# A nanobody on the helices of a beta-lactamase

The target is a beta-lactamase from Campylobacterota, possibly just one domain of it. The site is a helical surface where leucines and a tyrosine lie among charged side chains. The binder is a 122-residue nanobody with three binding loops, CDR1 to CDR3, and residues are numbered sequentially along each chain. Every structure and binding effect here is computed, and none is measured.

Target sequence: METTMENANKAFNEERYDVSFAMFNALAKEGYTDAIYLVGRHYKEGYGVEADHEKAISIWKRASKRGSLDAQYALLEITQTTTQCCKG

Starting nanobody: QVQLQESGGGLVQAGGSLRLSCAASGTILSTAWVGWYRQAPGKERELVASIIGNDLTIYADSVKGRFTISRDNAKNTVYLQMNSLKPEDTAVYYCAVLILTSPTTRERKDYWGQGTQVTVSS

Predicted structure:
Amino acid sequence: METTMENANKAFNEERYDVSFAMFNALAKEGYTDAIYLVGRHYKEGYGVEADHEKAISIWKRASKRGSLDAQYALLEITQTTTQCCKG
Amino acid sequence: QVQLQESGGGLVQAGGSLRLSCAASGTILSTAWVGWYRQAPGKERELVASIIGNDLTIYADSVKGRFTISRDNAKNTVYLQMNSLKPEDTAVYYCAVLILTSPTTRERKDYWGQGTQVTVSS
């Protein structure tokens, strides 16, 4: 199976996470910003790799620098989840 | 109604400094992703710097060490201090605010300023 964003997404949607993790890592090295974001998803959720939230954040910072809005929203979500709500 | 008011752009010689401001109304910046993007003619828009929460900052590699993003929560305003400016920093700079709606819907909303021109002469 050729390593493309389409095939990596197919493997991900079929829950073949060892395949999708390998493909997205290769695509991330080629500079595909969406692939960088999705490697972060694999680390966040433990898809095909041991979950590592600090690594996911580090990877999403890199995707954000490249203009990934998905990564920026992922970072926003983590920040809001760990931040206390406004106190009365 | 979210509104963003950008200011602080202009013409400056290489090596100089500018401070951009983005004042917001209709949203609270301390709980948002707030960032500066720039776009030069014929190029894609790129992230320059962003701030999320109290201490999570992100800088493009091309500006790291020269630009500093900061936030004044009392004024609901985000600043971009740009030092050691280079001609390649010439662009229109946009303030952007990204929010997630309530925890239950998680709908994405993004707001953009009109842009402010920064021109760095050699």

Each variant makes one or two swaps in the template, the best design so far, and is compared with it.

## Contacts across the three loops

The first variant combines W33F and I58D. W33, in CDR1, rests against target Q72 and L76, while I58, in CDR2, lies along target K61 and K65. Here's the takeaway for this pair: predicted binding improves, and it becomes the template. Both positions keep their partners, and D58 adds a salt bridge to K65, although binder L56 loses target L75. An acid plausibly suits two lysines better than isoleucine does, but neither swap is tested alone.

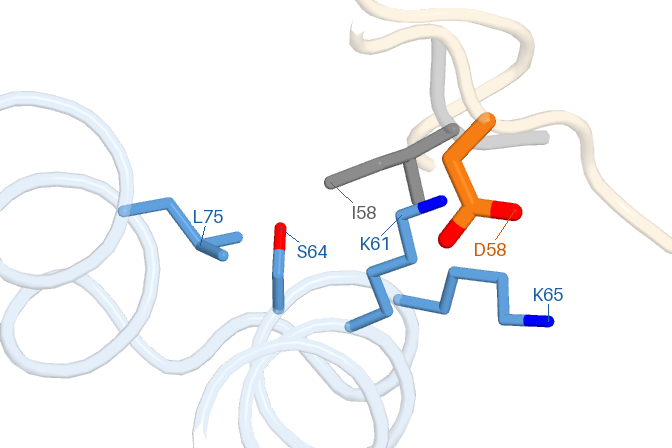
I58D beside target K61 and K65, with the old side chain gray, the new one orange and target residues blue. These views use one predicted model apiece and draw its polar contacts as dashes; some don't hold up in repeat predictions, and the text doesn't count them.

G53N adds a side chain to a CDR2 glycine that has no consistent target contact. Predicted binding after G53N is about the same, so the glycine stays. The asparagine only grazes target T79 and Q80, probably too lightly to matter.

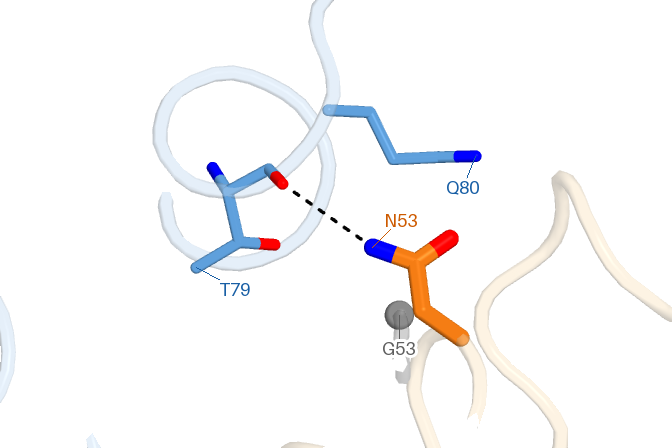
G53N with target T79 and Q80.

I99L reshapes a CDR3 residue that brushes target Y73 and L76. Introduce I99L and what you get is no real shift in predicted binding, leaving the template unchanged. Leucine makes the same faint contacts, so the branching of this side chain seems unimportant.

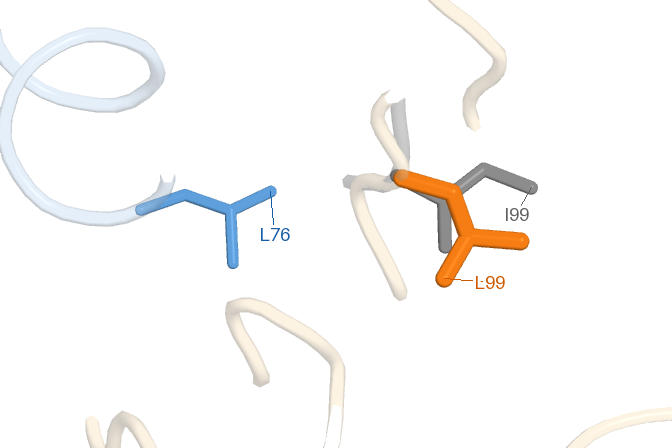
I99L with target L76.

D110Q removes a negative charge from CDR3, where D110 just reaches target Y73. The takeaway for D110Q is that modelled binding improves, and the swap is kept. Q110 lightly touches target L69 as well as Y73, while binder R106 loses its packing against target E77. These contacts explain little, though a neutral amide may be more comfortable than an acid near a hydrophobic surface.

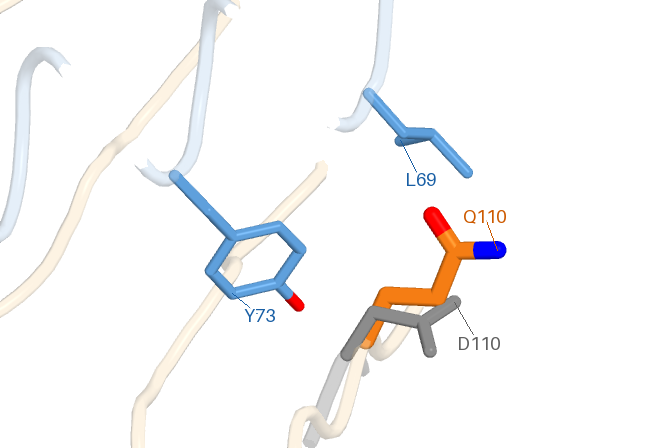
D110Q with target L69 and Y73.

## CDR2 and the patch around target Y73

N54R and R108F come together. N54, in CDR2, has no regular partner, whereas R108, in CDR3, forms a salt bridge with target D70 and leans on Y73. Predicted binding after these swaps is stronger, and both enter the template. R54 skims target T83, and F108 gives up the salt bridge to cover target L69 and Y73.

Binder R106 also gains contact with Y73, while binder I52, L100 and K109 lose, respectively, contact with target T79, contact with E77 and a backbone hydrogen bond to Y73. Burying hydrophobic surface under the new ring may outweigh these losses, but R54 could also contribute.

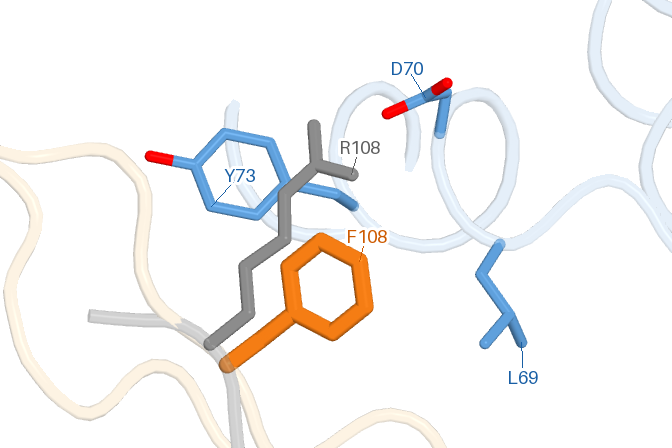
R108F with target L69, D70 and Y73.

R54G strips away the arginine that skims target T83. Introduce R54G and the result is a decline in predicted binding, so R54 stays. G54 has no lasting target contact. So faint a touch hardly explains the decline; the lost charge or a more flexible loop may matter.

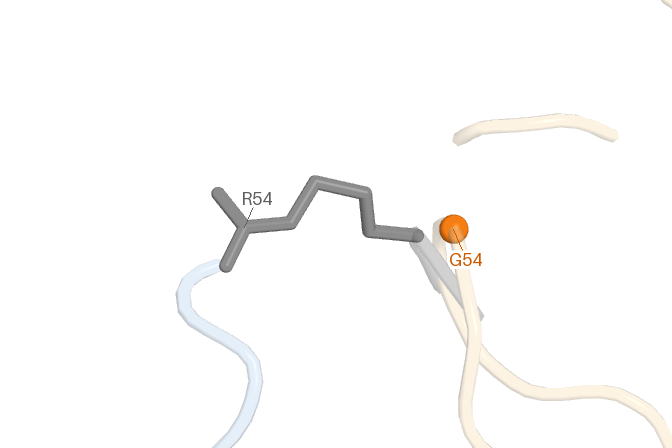
R54G, with the old binder laid onto the new pose and no target residue close enough to be drawn.

I52V shortens a CDR2 side chain that sits on target L75 and L76. Here the takeaway is that computed binding improves, and V52 joins the template. Valine holds both leucines, and binder F33 now reaches L75. The smaller side chain may leave room for that ring to settle.

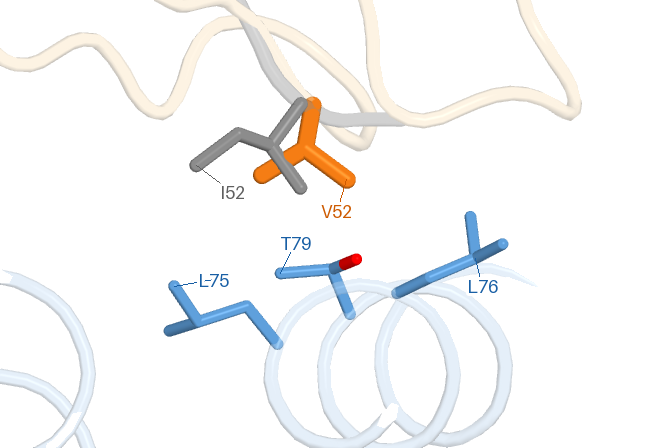
I52V with target L75, L76 and T79.

G53H and Y59W both enlarge CDR2. In this template G53 grazes target T79, and the backbone of Y59 hydrogen-bonds to target K65. Predicted binding after the pair is far weaker, and neither is kept. H53 presses against target T79 and Q80, W59 retains the backbone bond, and binder L98 gains target Q72. The added contacts leave the decline unexplained.

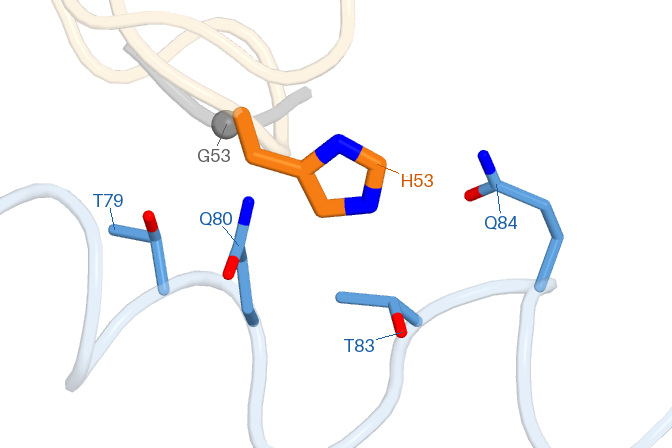
G53H with target T79, Q80, T83 and Q84.

G53D is paired with Y59W, again replacing the glycine near target T79 and the tyrosine whose backbone bonds to K65. What you get is a large decline in predicted binding, and the template stands. D53 lies against T79, the backbone bond persists, and binder L98 again meets target Q72. Tryptophan is common to both variants and asparagine was tolerated at 53 in an earlier template, so suspicion falls on Y59W, without proof.

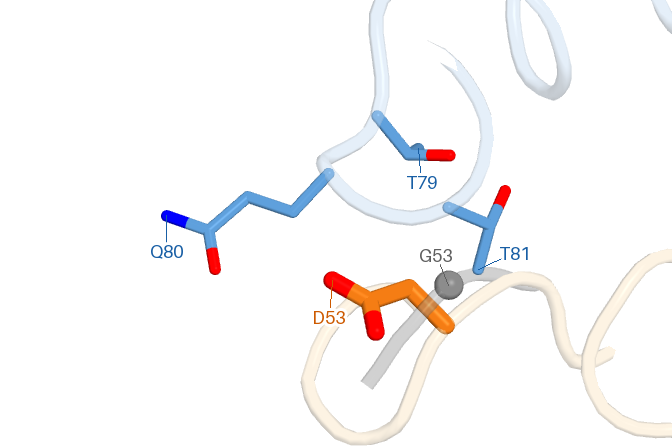
G53D with target T79, Q80 and T81.

## The charged flanks

L100W and R106I alter CDR3. L100 covers target Y73 and L76, while R106 lies on Y73 and forms a salt bridge with target E77. The takeaway for this pair is that predicted binding deteriorates sharply, so it is discarded. W100 touches Y73 and E77 but leaves L76, I106 keeps only Y73, and binder L98 shifts from target L69 toward Q72. Either the missing salt bridge or the bulky ring could be responsible.

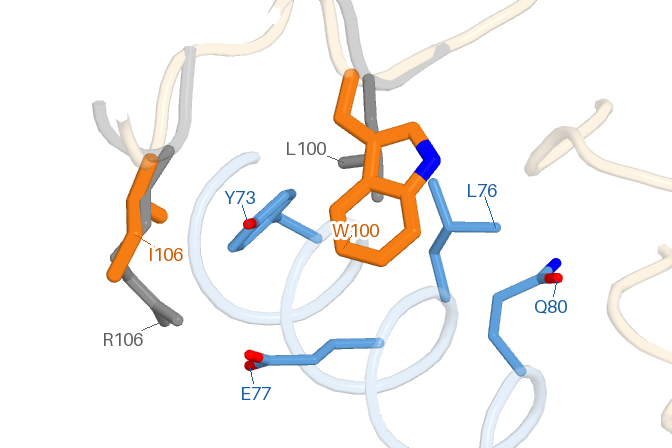
L100W and R106I with target Y73, L76, E77 and Q80.

D58N and R106K are chemically conservative swaps. D58 lies along target K61 and K65, pairing with the charge of K65, and R106 spans target Y73 and E77. Modelled binding after them is much weaker, and both are dropped. N58 stays against K61 and hydrogen-bonds to its backbone but loses K65, which pairs with binder D61 instead. K106 keeps the E77 salt bridge but leaves Y73, and several hydrophobic contacts rearrange. The original residues may suit these places because each combines charge pairing with broader packing, though the two effects cannot be separated.

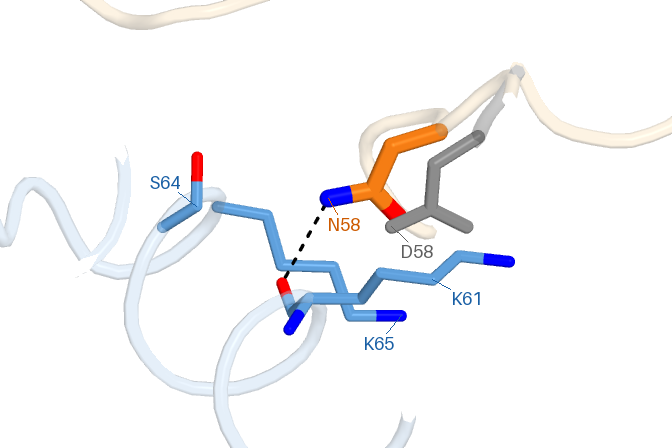
D58N with target K61, S64 and K65.

## The hydrophobic center and its surroundings

G53A accompanies L98F. G53 lightly touches target T79, and L98, in CDR3, nestles against target L69 and Y73. Introduce both and predicted binding falls steeply, so the template is retained. No reliable bound arrangement emerges, and the new contacts cannot be read. A ring may crowd position 98, although alanine could also disturb CDR2.

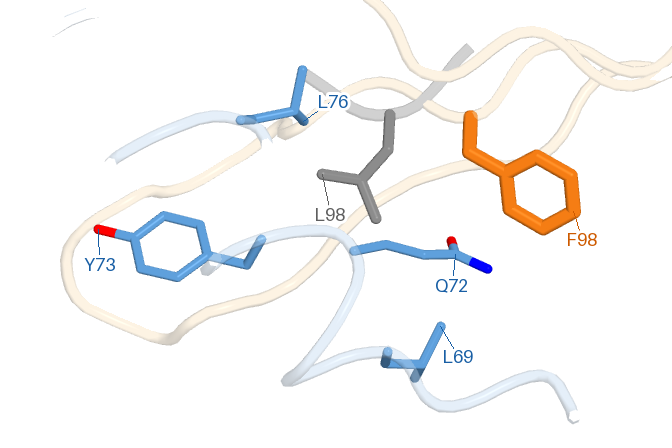
L98F with target L69, Q72, Y73 and L76.

F33V and L56V shrink two hydrophobic residues. F33 contacts target Q72 and L75, while L56, in CDR2, contacts target I57, K61 and T79. The takeaway is that predicted binding deteriorates greatly, and the swaps are set aside. The nanobody's placement becomes uncertain, perhaps because the valines are too short to fill one or both spaces.

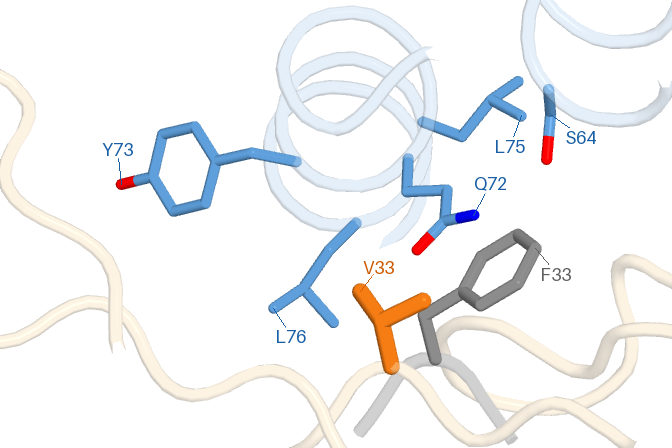
F33V with target Q72, L75 and L76.

L100I and T105R return to CDR3, where L100 rests on target Y73 and L76 and T105 has no stable partner. Computed binding after these swaps is stronger, and this variant becomes the template. I100 keeps the same neighbors, and R105 finds no steady contact, so the contacts do not reveal the cause. A closer fit or a change in loop shape or charge is possible.

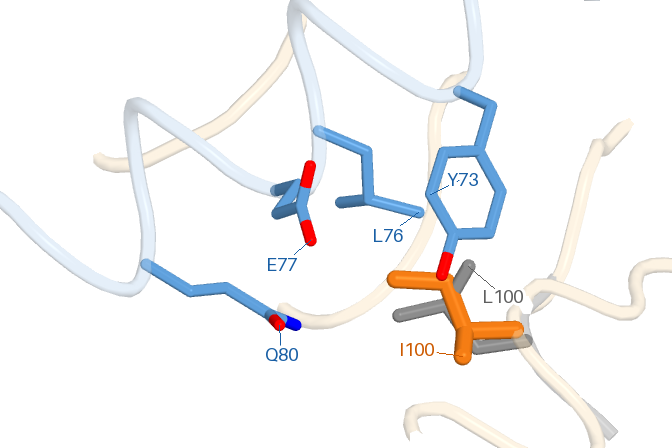
L100I with target Y73, L76, E77 and Q80.

L98W and P103V replace the leucine against target L69 and Y73 and a CDR3 proline that brushes Y73. Introduce them and what you get is a large decline in predicted binding; neither is adopted. The complex cannot be modelled with confidence. Tryptophan may be too large, or the loop may need the stiffness of proline.

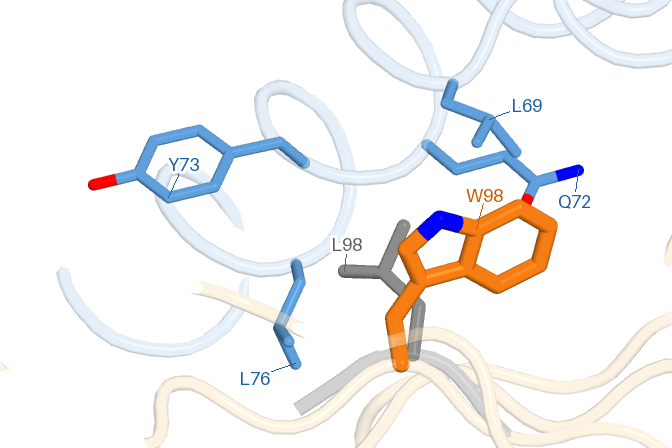
L98W with target L69, Q72, Y73 and L76, the variant laid onto the earlier design's pose.

F33K and F108Y change the rings that meet target Q72 and L75, and target L69 and Y73, respectively. Here's the takeaway: predicted binding deteriorates severely, and both phenylalanines stay. There is no dependable pose to inspect. Lysine, like valine, may be a poor substitute for a ring at 33, but the added hydroxyl at 108 cannot be excluded as a cause.

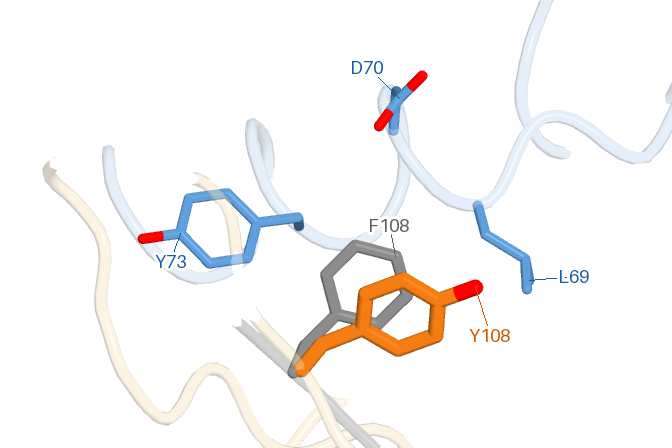
F108Y with target L69, D70 and Y73, the variant laid onto the earlier design's pose.

L98R puts a charge in place of the leucine against target L69 and Y73. Predicted binding after L98R is far weaker, so L98 remains. Again the pose is unresolved, and here a single swap is responsible. Together with the phenylalanine and tryptophan variants, this suggests a snug site suited to a modest aliphatic side chain.

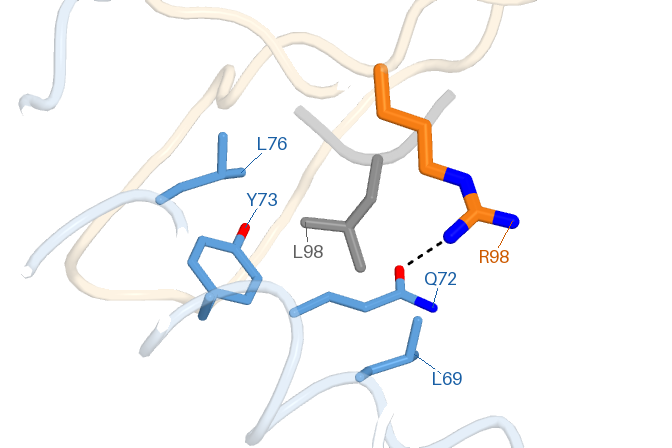
L98R with target L69, Q72, Y73 and L76.

## The whole interface

The best design carries W33F, I52V, N54R, I58D, L100I, T105R, R108F and D110Q. It is predicted to bind far better than the starting nanobody, with a confidently modelled interface.

Final nanobody: QVQLQESGGGLVQAGGSLRLSCAASGTILSTAFVGWYRQAPGKERELVASIVGRDLTDYADSVKGRFTISRDNAKNTVYLQMNSLKPEDTAVYYCAVLIITSPTRREFKQYWGQGTQVTVSS

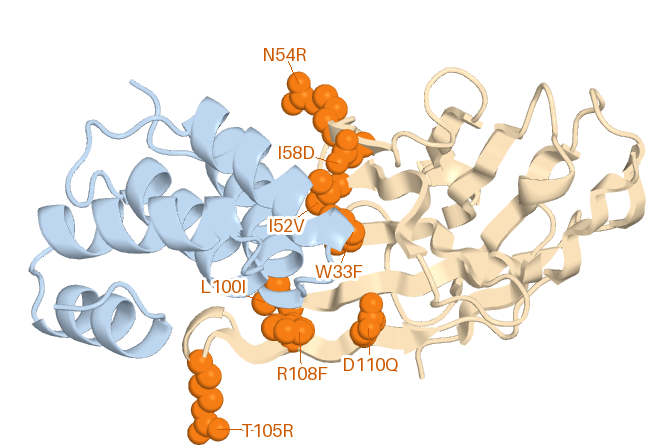
The final complex, with the target pale blue, the binder pale orange and side chains that differ from the start as orange spheres.

The predictions favor a closely fitted hydrophobic center. Binder F33 and V52 cover target L75, V52 and I100 cover L76, and L98 and F108 share L69 and Y73. Binder L56 extends the packing to target I57, and neutral Q110 borders L69.

At the flanks, they favor an acid at binder 58 facing target K61 and K65, and an arginine at 106 reaching both Y73 and E77. Arginine is also preferred to glycine at 54. Hydrogen bonds link binder Y37 to target Q72, and the backbone at binder 31, 57 and 59 to target Q80, K61 and K65.

The clearest thing to avoid is arginine at binder 98. On the less certain evidence of paired swaps, the predictions also disfavor rings at 98, tryptophan at 59 or 100, losing the ring at 33, and replacing D58 or R106.